# Redesigning a minibinder, substitution by substitution

The target is bacterial 2-amino-4-hydroxy-6-hydroxymethyldihydropteridine diphosphokinase.

Target sequence: MPTGYISIGSNIDKEAHIPSSLKALEQVFGELSTSSIYETEAVGFVGDSFYNLVVGFQSELPAKDVARLLRQIELDHGRSRESQKFSARTLDLDLILYGDQIISDGRLQIPRDEIERYAFVLEPLAEIAPNQSHPVSGKTYQELWQNFNKQGLKQTKIKLDSSAK

Starting binder sequence: PSELEIVAIILRMLKERMKEIKELILTDPDYEYFEKELNIIDAILEALEKKYGAEFANTFQYLYNFLKHVKKRLYEKMD

The predicted pose of the binder on its target:
């Protein structure tokens, strides 16, 4: 049963969308490994920050079916707000890894390039899967994160202040 | 204006255009044409990141997050 990883991003209403997305993912895939939540501020722009995290899951489904389920979860979160407020909210779910598979099939690209390019994916991935290896480079995610160029980077862990204590 | 100030202006313009595209996707009947524009923006950001990645590290992370977000809204509409 392959272990997969999903990158989660949210911008508008992110304090609600992230817990809701985790619940939806757990209902589909069962127990998740969940990273800390990281904030990327809108430095130099007017706008809300992004929250990003990575979750690990296990599934027997083909990667295309997993991607289809993720699109459905995204749509469900989009639909609840569009009738009253024009496109203000977001939930972005991306399958970034699925076992050791290497897939290039239309919009489905695994492993995702952003794993090695962006801290908002790599740091949370390295947090929950430090000893796993990138299927192409063979380097562990801890190794990739340790060698990542952090110059000028301002990415911080945050905690959602949900009502549960 | 300095070279870095010009780059900062360009990055703000790209973000504002992506924000505009995000809104237009929902109302413009020809929304499918925005895919080409978003791919051009992606290429511009990649080129600028190669040269100015360290000076604008957080900005490029944010813009990629936002670009991905806008592309997903487009694909959601196309599907």
């Amino acid at each position: 049963m392959p272990t997969g990883y999903i990158s989660i991003g949210s911008n508008i209403d992110k304090e609600a969308h992230i817990p809701s997305s985790l619940k939806a993912l757990e209902q589909v895939f069962g127990e998740l490994s969940t990273s800390s939540i990281y904030e990327t501020e809108a430095v130099g722009f007017v706008g809300d920050s992004f929250y990003n995290l990575v979750v690990g899951f296990q599934s027997e489904l083909p990667a295309k079916d997993v991607a289809r389920l993720l699109r459905q979860i995204e749509l469900d979160h989009g639909r609840s707000r569009e009738s009253q407020k024009f496109s203000a909210r977001t939930l972005d779910l991306d399958l970034i890894l699925y076992g050791d598979q290497i897939i290039s099939d239309g919009r489905l690209q695994i492993p995702r390039d952003e794993i090695e390019r962006y801290a908002f994916v790599l740091e949370p991935l390295a947090e929950i899967a430090p000893n796993q290896s990138h299927p192409v480079s063979g380097k562990t995610y801890q190794e990739l994160w340790q060698n990542f160029n952090k110059q000028g980077l301002k990415q911080t862990k945050i905690k959602l202040d949900s009502s549960a204590k | 204006p300095s070279e870095l100030e010009i780059v900062a202006i360009i990055l703000r313009m790209l973000k504002e255009r992506m924000k505009e595209i995000k809104e237009l996707i929902l109302t413009d009947p020809d929304y499918e044409y925005f895919e080409k524009e978003l791919n051009i923006i992606d290429a511009i950001l990649e080129a600028l990141e190669k040269k100015y990645g360290a000076e604008f590290a957080n900005t490029f992370q944010y813009l990629y997050n936002f670009l991905k977000h806008v592309k997903k809204r487009l694909y959601e509409k196309m599907d």

All structures and effects on binding described here are computational predictions, not experimental measurements.

1. The first design changes L to Q at position 26, and the calculation shows no real preference. Neither side chain at this site in the binder's first helix makes steady contact with the target. The starting binder remains the best design so far.

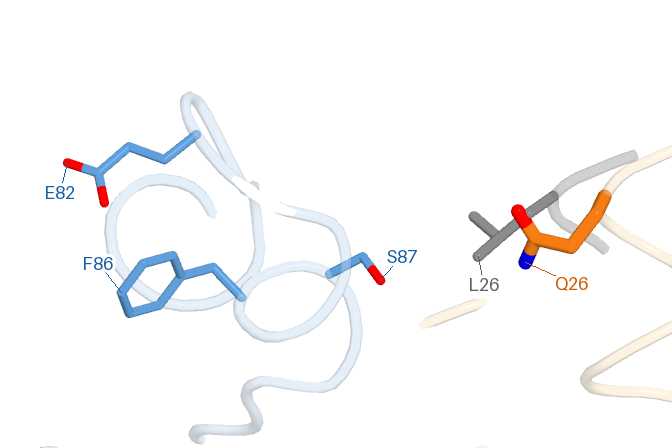
L to Q at position 26 near target E82, F86 and S87, with the old side chain gray, the new one orange and target residues blue. Only one of the repeated predictions is pictured each time, with dashes for its possible hydrogen bonds; the description keeps to bonds found in a majority of the models.

2. Combining K to Q at position 22 with Q to V at position 61 leaves predicted binding about the same. Binder Q22 keeps lysine's hydrogen bond to the backbone of target S87. In the second helix, V61 gives up backbone hydrogen bonds to target A119 and F120 but rests against T40 and F120. Neither substitution is kept.

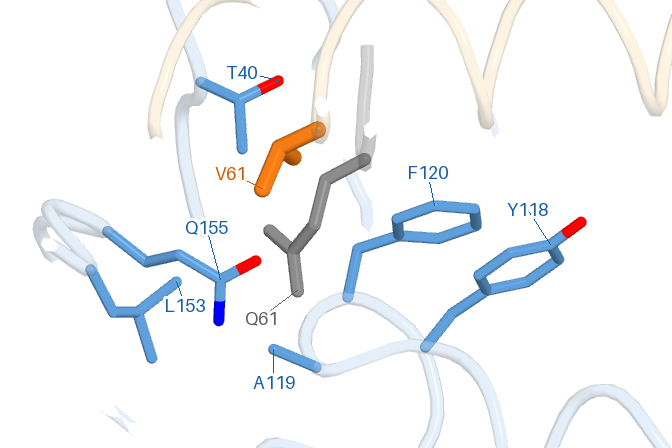
Q to V at position 61, with target T40, A119, F120 and L153.

3. N to K at position 65 together with D to Q at position 79 is strongly disfavored. Binder N65, in the second helix, lies against target F50 and F120 and hydrogen-bonds to N52; lysine instead pairs with target D92, and the binder shifts. At the binder's tail, Q79 loses a salt bridge to target R107. Either loss could be responsible.

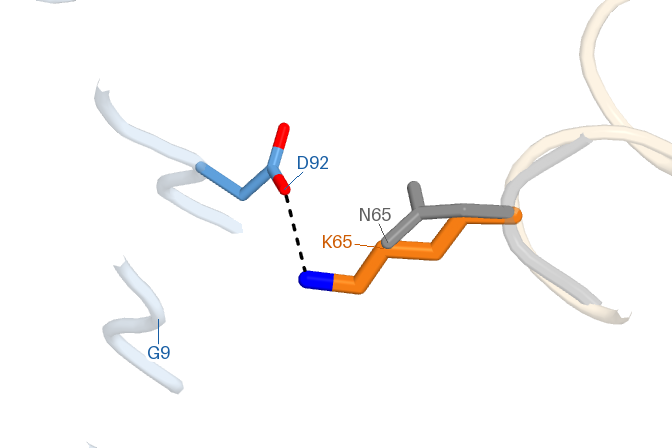
N to K at position 65 near target G9 and D92, with the old binder overlaid on the new pose.

4. L to Q at position 26 returns with T to I at position 27, and the calculation is indifferent. Both first-helix positions lack steady target contacts before and after, which probably explains why their polarity matters little.

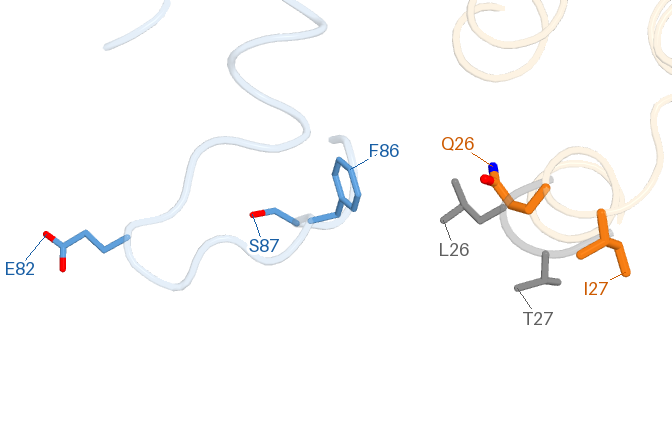
L to Q at position 26 and T to I at position 27, with target E82, F86 and S87.

5. With T to V at position 59 and Y to V at position 64, the design is disfavored. Both second-helix valines keep their aromatic partners on the target, F45 for V59 and Y118 and F120 for V64. Tyrosine's packing and hydrogen bond with target E114 disappear, a plausible cost, though neither substitution is tested alone.

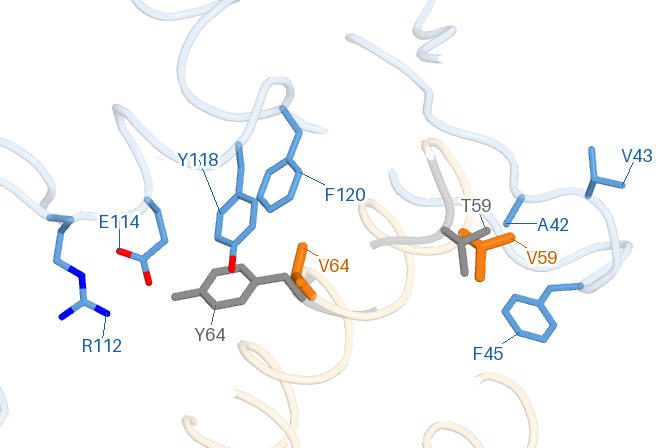
Y to V at position 64 and T to V at position 59, with target F45, E114, Y118 and F120.

6. E to H at position 76 is favored by the calculation. Near the end of the second helix, glutamate touches only target L75, whereas histidine also leans against target E74 and hydrogen-bonds to it. Replacing a negative charge beside an acidic residue with a hydrogen-bond donor probably helps. This becomes the best design so far, and H76 is carried forward.

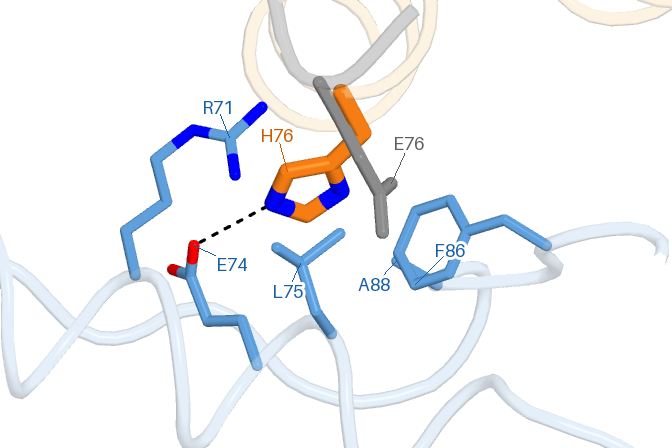
E to H at position 76, with target R71, E74 and L75.

7. Next come N to Y at position 65 and H to E at position 69, a pair the calculation disfavors. Binder Y65 retains asparagine's partners and also reaches target D92. One turn along the helix, E69 loses histidine's contact with target F50 and its hydrogen bond to D92, and the binder moves. Tyrosine's bulk or repulsion between the two acids could be to blame.

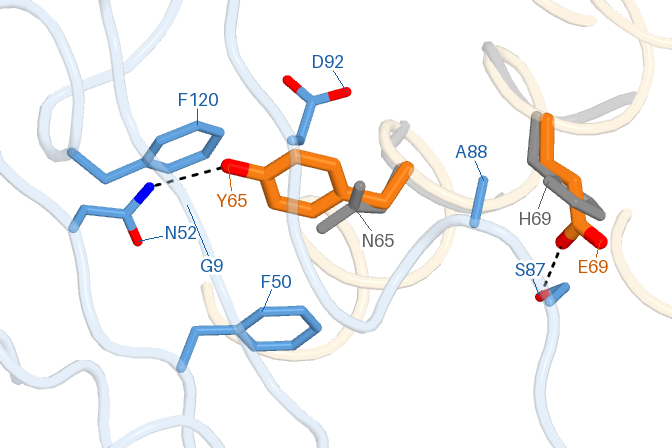
N to Y at position 65 and H to E at position 69 near target F50, N52, D92 and F120, with the old binder overlaid on the new pose.

8. E to D at position 35 plus N to D at position 65 is heavily disfavored. Binder E35, in the second helix, only grazes target R107, so it has little contact to lose. The larger change is at position 65, which comes away from target F50, N52 and F120 as the binder repositions.

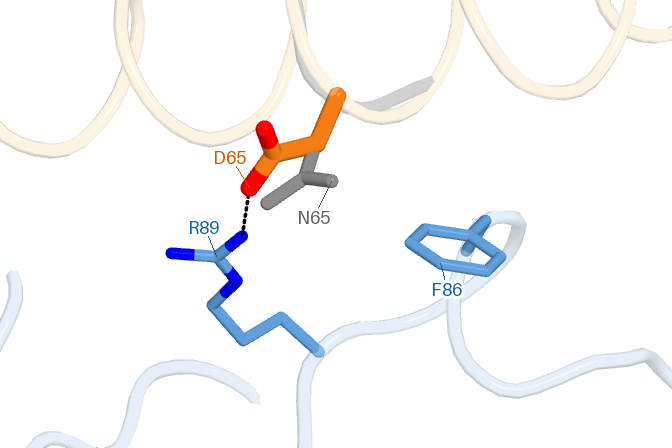
N to D at position 65 near target F86 and R89, with the old binder overlaid on the new pose.

9. Changing D to A at position 79 is disfavored. In the best design so far, this terminal aspartate forms salt bridges with target R71 and R107. Alanine holds neither, suggesting that a negative side chain is useful between these arginines.

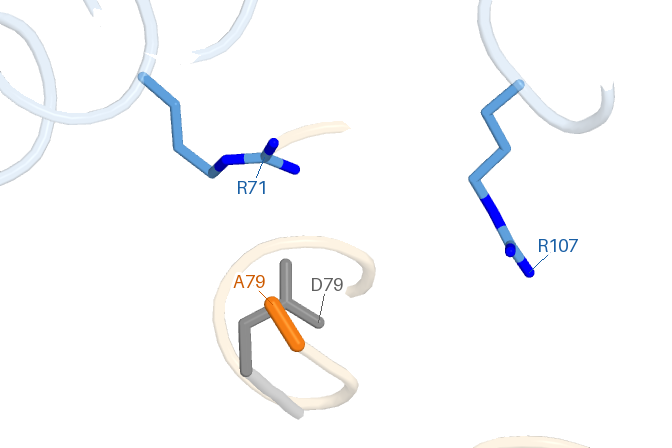
D to A at position 79, with target R71 and R107.

10. This design joins L to F at position 11 with Q to A at position 61, and the calculation disfavors it. On the first helix, F11 makes fuller contact with target F45 than leucine does. Binder A61 touches target F120 but loses glutamine's packing against Y118, A119 and L153 and its hydrogen bond to the A119 backbone. Those losses may outweigh the added aromatic contact.

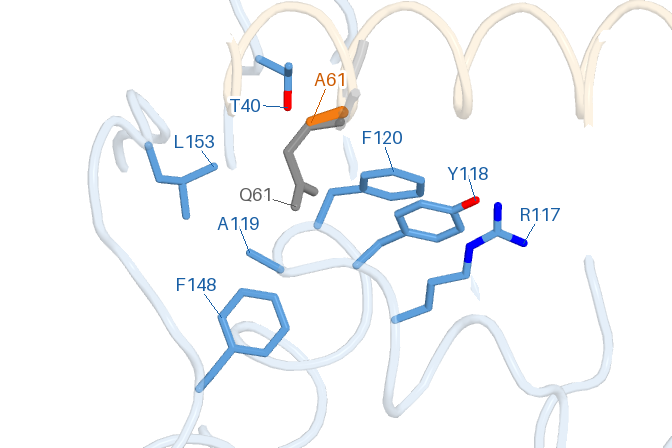
Q to A at position 61, with target Y118, A119, F120 and L153.

11. F to A at position 60 with Y to T at position 62 is disfavored by a wide margin. Both lie in the second helix, where F60 merely brushes target Y118. Binder Y62, however, sits against target T40, E41, A42, F45 and F50 and hydrogen-bonds to the D48 backbone. Threonine reaches only target E41 and A42, making the missing tyrosine the likelier cause.

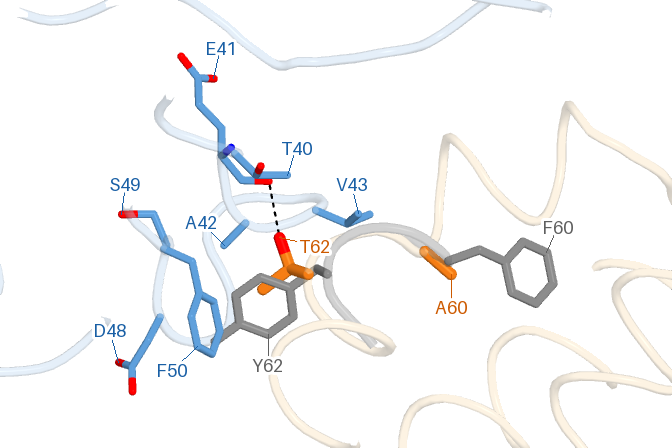
Y to T at position 62 and F to A at position 60, with target T40, E41, A42, D48 and F50.

12. K to R at position 15 is neither favored nor disfavored. From the first helix, both long, positive side chains lie against target F45 and hydrogen-bond to the V46 backbone, so they appear interchangeable. Lysine stays.

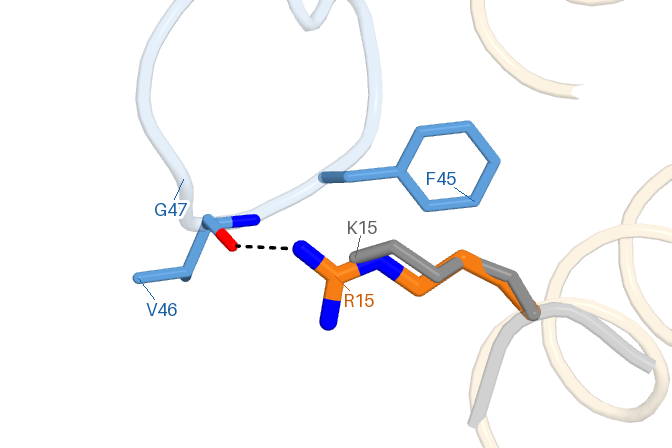
K to R at position 15, with target F45, V46 and G47.

13. On its own, N to D at position 65 is disfavored. Aspartate keeps the packing against target F50 and F120 and the hydrogen bond to N52, so the contacts do not explain the result. One possibility is that a charge pays more than a neutral amide for leaving water to sit beside aromatic rings.

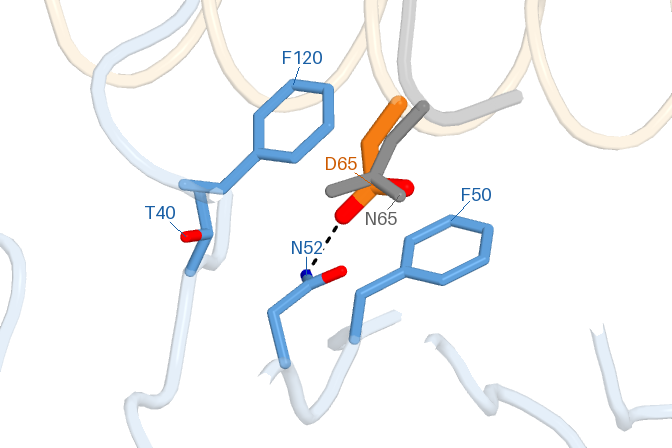
N to D at position 65, with target F50, N52 and F120.

14. E to Q at position 46 makes little difference to the calculation and is not kept. This second-helix residue rests against target R117 with or without its charge.

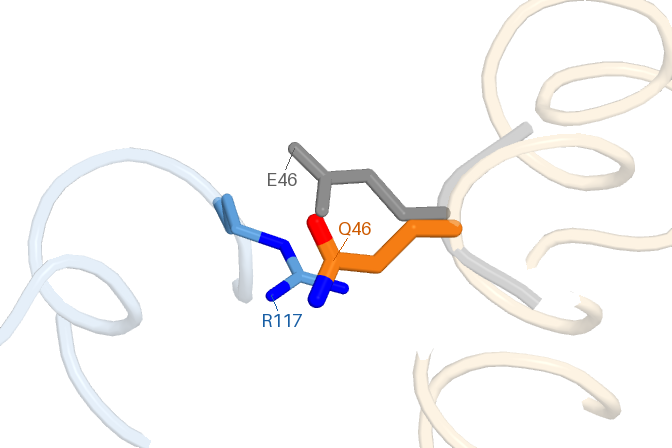
E to Q at position 46, with target R117.

15. N to R at position 65 is strongly disfavored by the calculation. Arginine keeps target F50 and N52 as partners and gains a salt bridge to D92, but loses F120. The binder shifts, breaking its hydrogen bonds to the backbones of target V46 and K154. The site seems to suit a small neutral amide better than anything larger or charged.

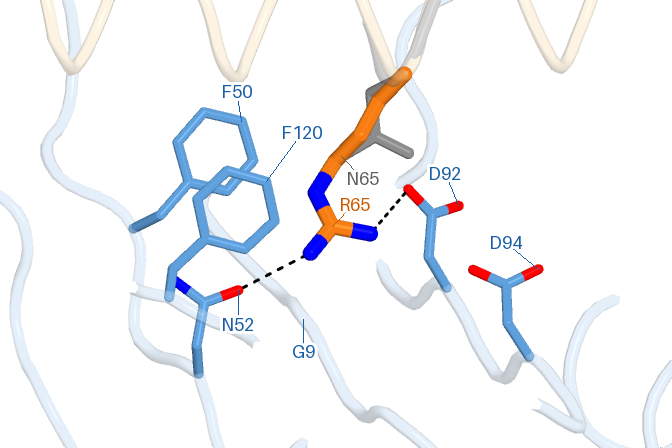
N to R at position 65 near target F50, N52, D92 and F120, with the old binder overlaid on the new pose.

16. K to Y at position 15 alongside K to E at position 22 is favored, and both are kept. Binder Y15 preserves the contacts with target F45 and V46, now using an aromatic side chain. Binder K22 has no steady partner in the best design so far, while E22 forms a salt bridge with target R89. That charge pairing is a plausible source of the gain, but the two contributions cannot be separated.

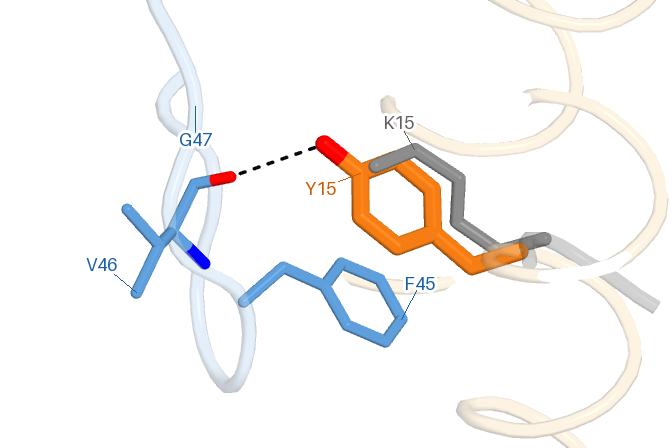
K to Y at position 15, with target F45, V46 and G47.

The best design overall is design 16, which carries Y15, E22 and H76 and is strongly favored over the starting binder by the calculation.

Final binder sequence: PSELEIVAIILRMLYERMKEIEELILTDPDYEYFEKELNIIDAILEALEKKYGAEFANTFQYLYNFLKHVKKRLYHKMD

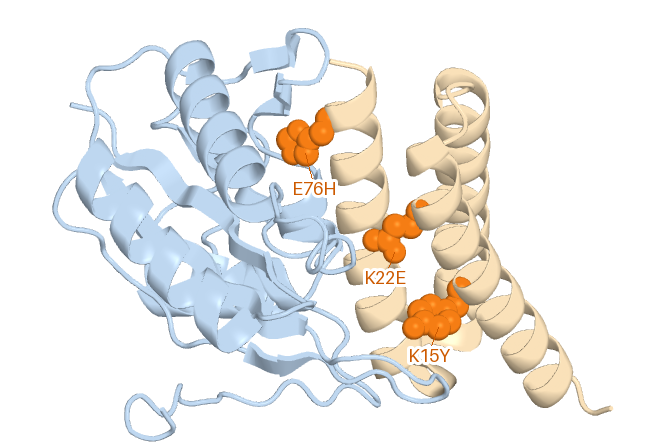
The final complex, with the target pale blue, the binder pale orange and side chains that differ from the start as orange spheres.

The predictions favor a binder whose second helix carries most of the interface. At its center they prefer asparagine at position 65, against target F50, N52 and F120; every design with K, Y, D or R there fares worse. Paired substitutions suggest keeping tyrosines at binder positions 62 and 64 and histidine at 69. At position 61, glutamine or valine appears acceptable, while alanine is doubtful.

Around that center, the predictions favor side chains that complement the target's charges: histidine at binder position 76 beside target E74, and aspartate at 79 between target R71 and R107. On the first helix, they favor the combination of tyrosine at 15 against target F45 and glutamate at 22 facing target R89. They argue against trimming the central aromatic residues, removing the terminal aspartate, or adding bulk or charge at position 65, even when that creates a new salt bridge.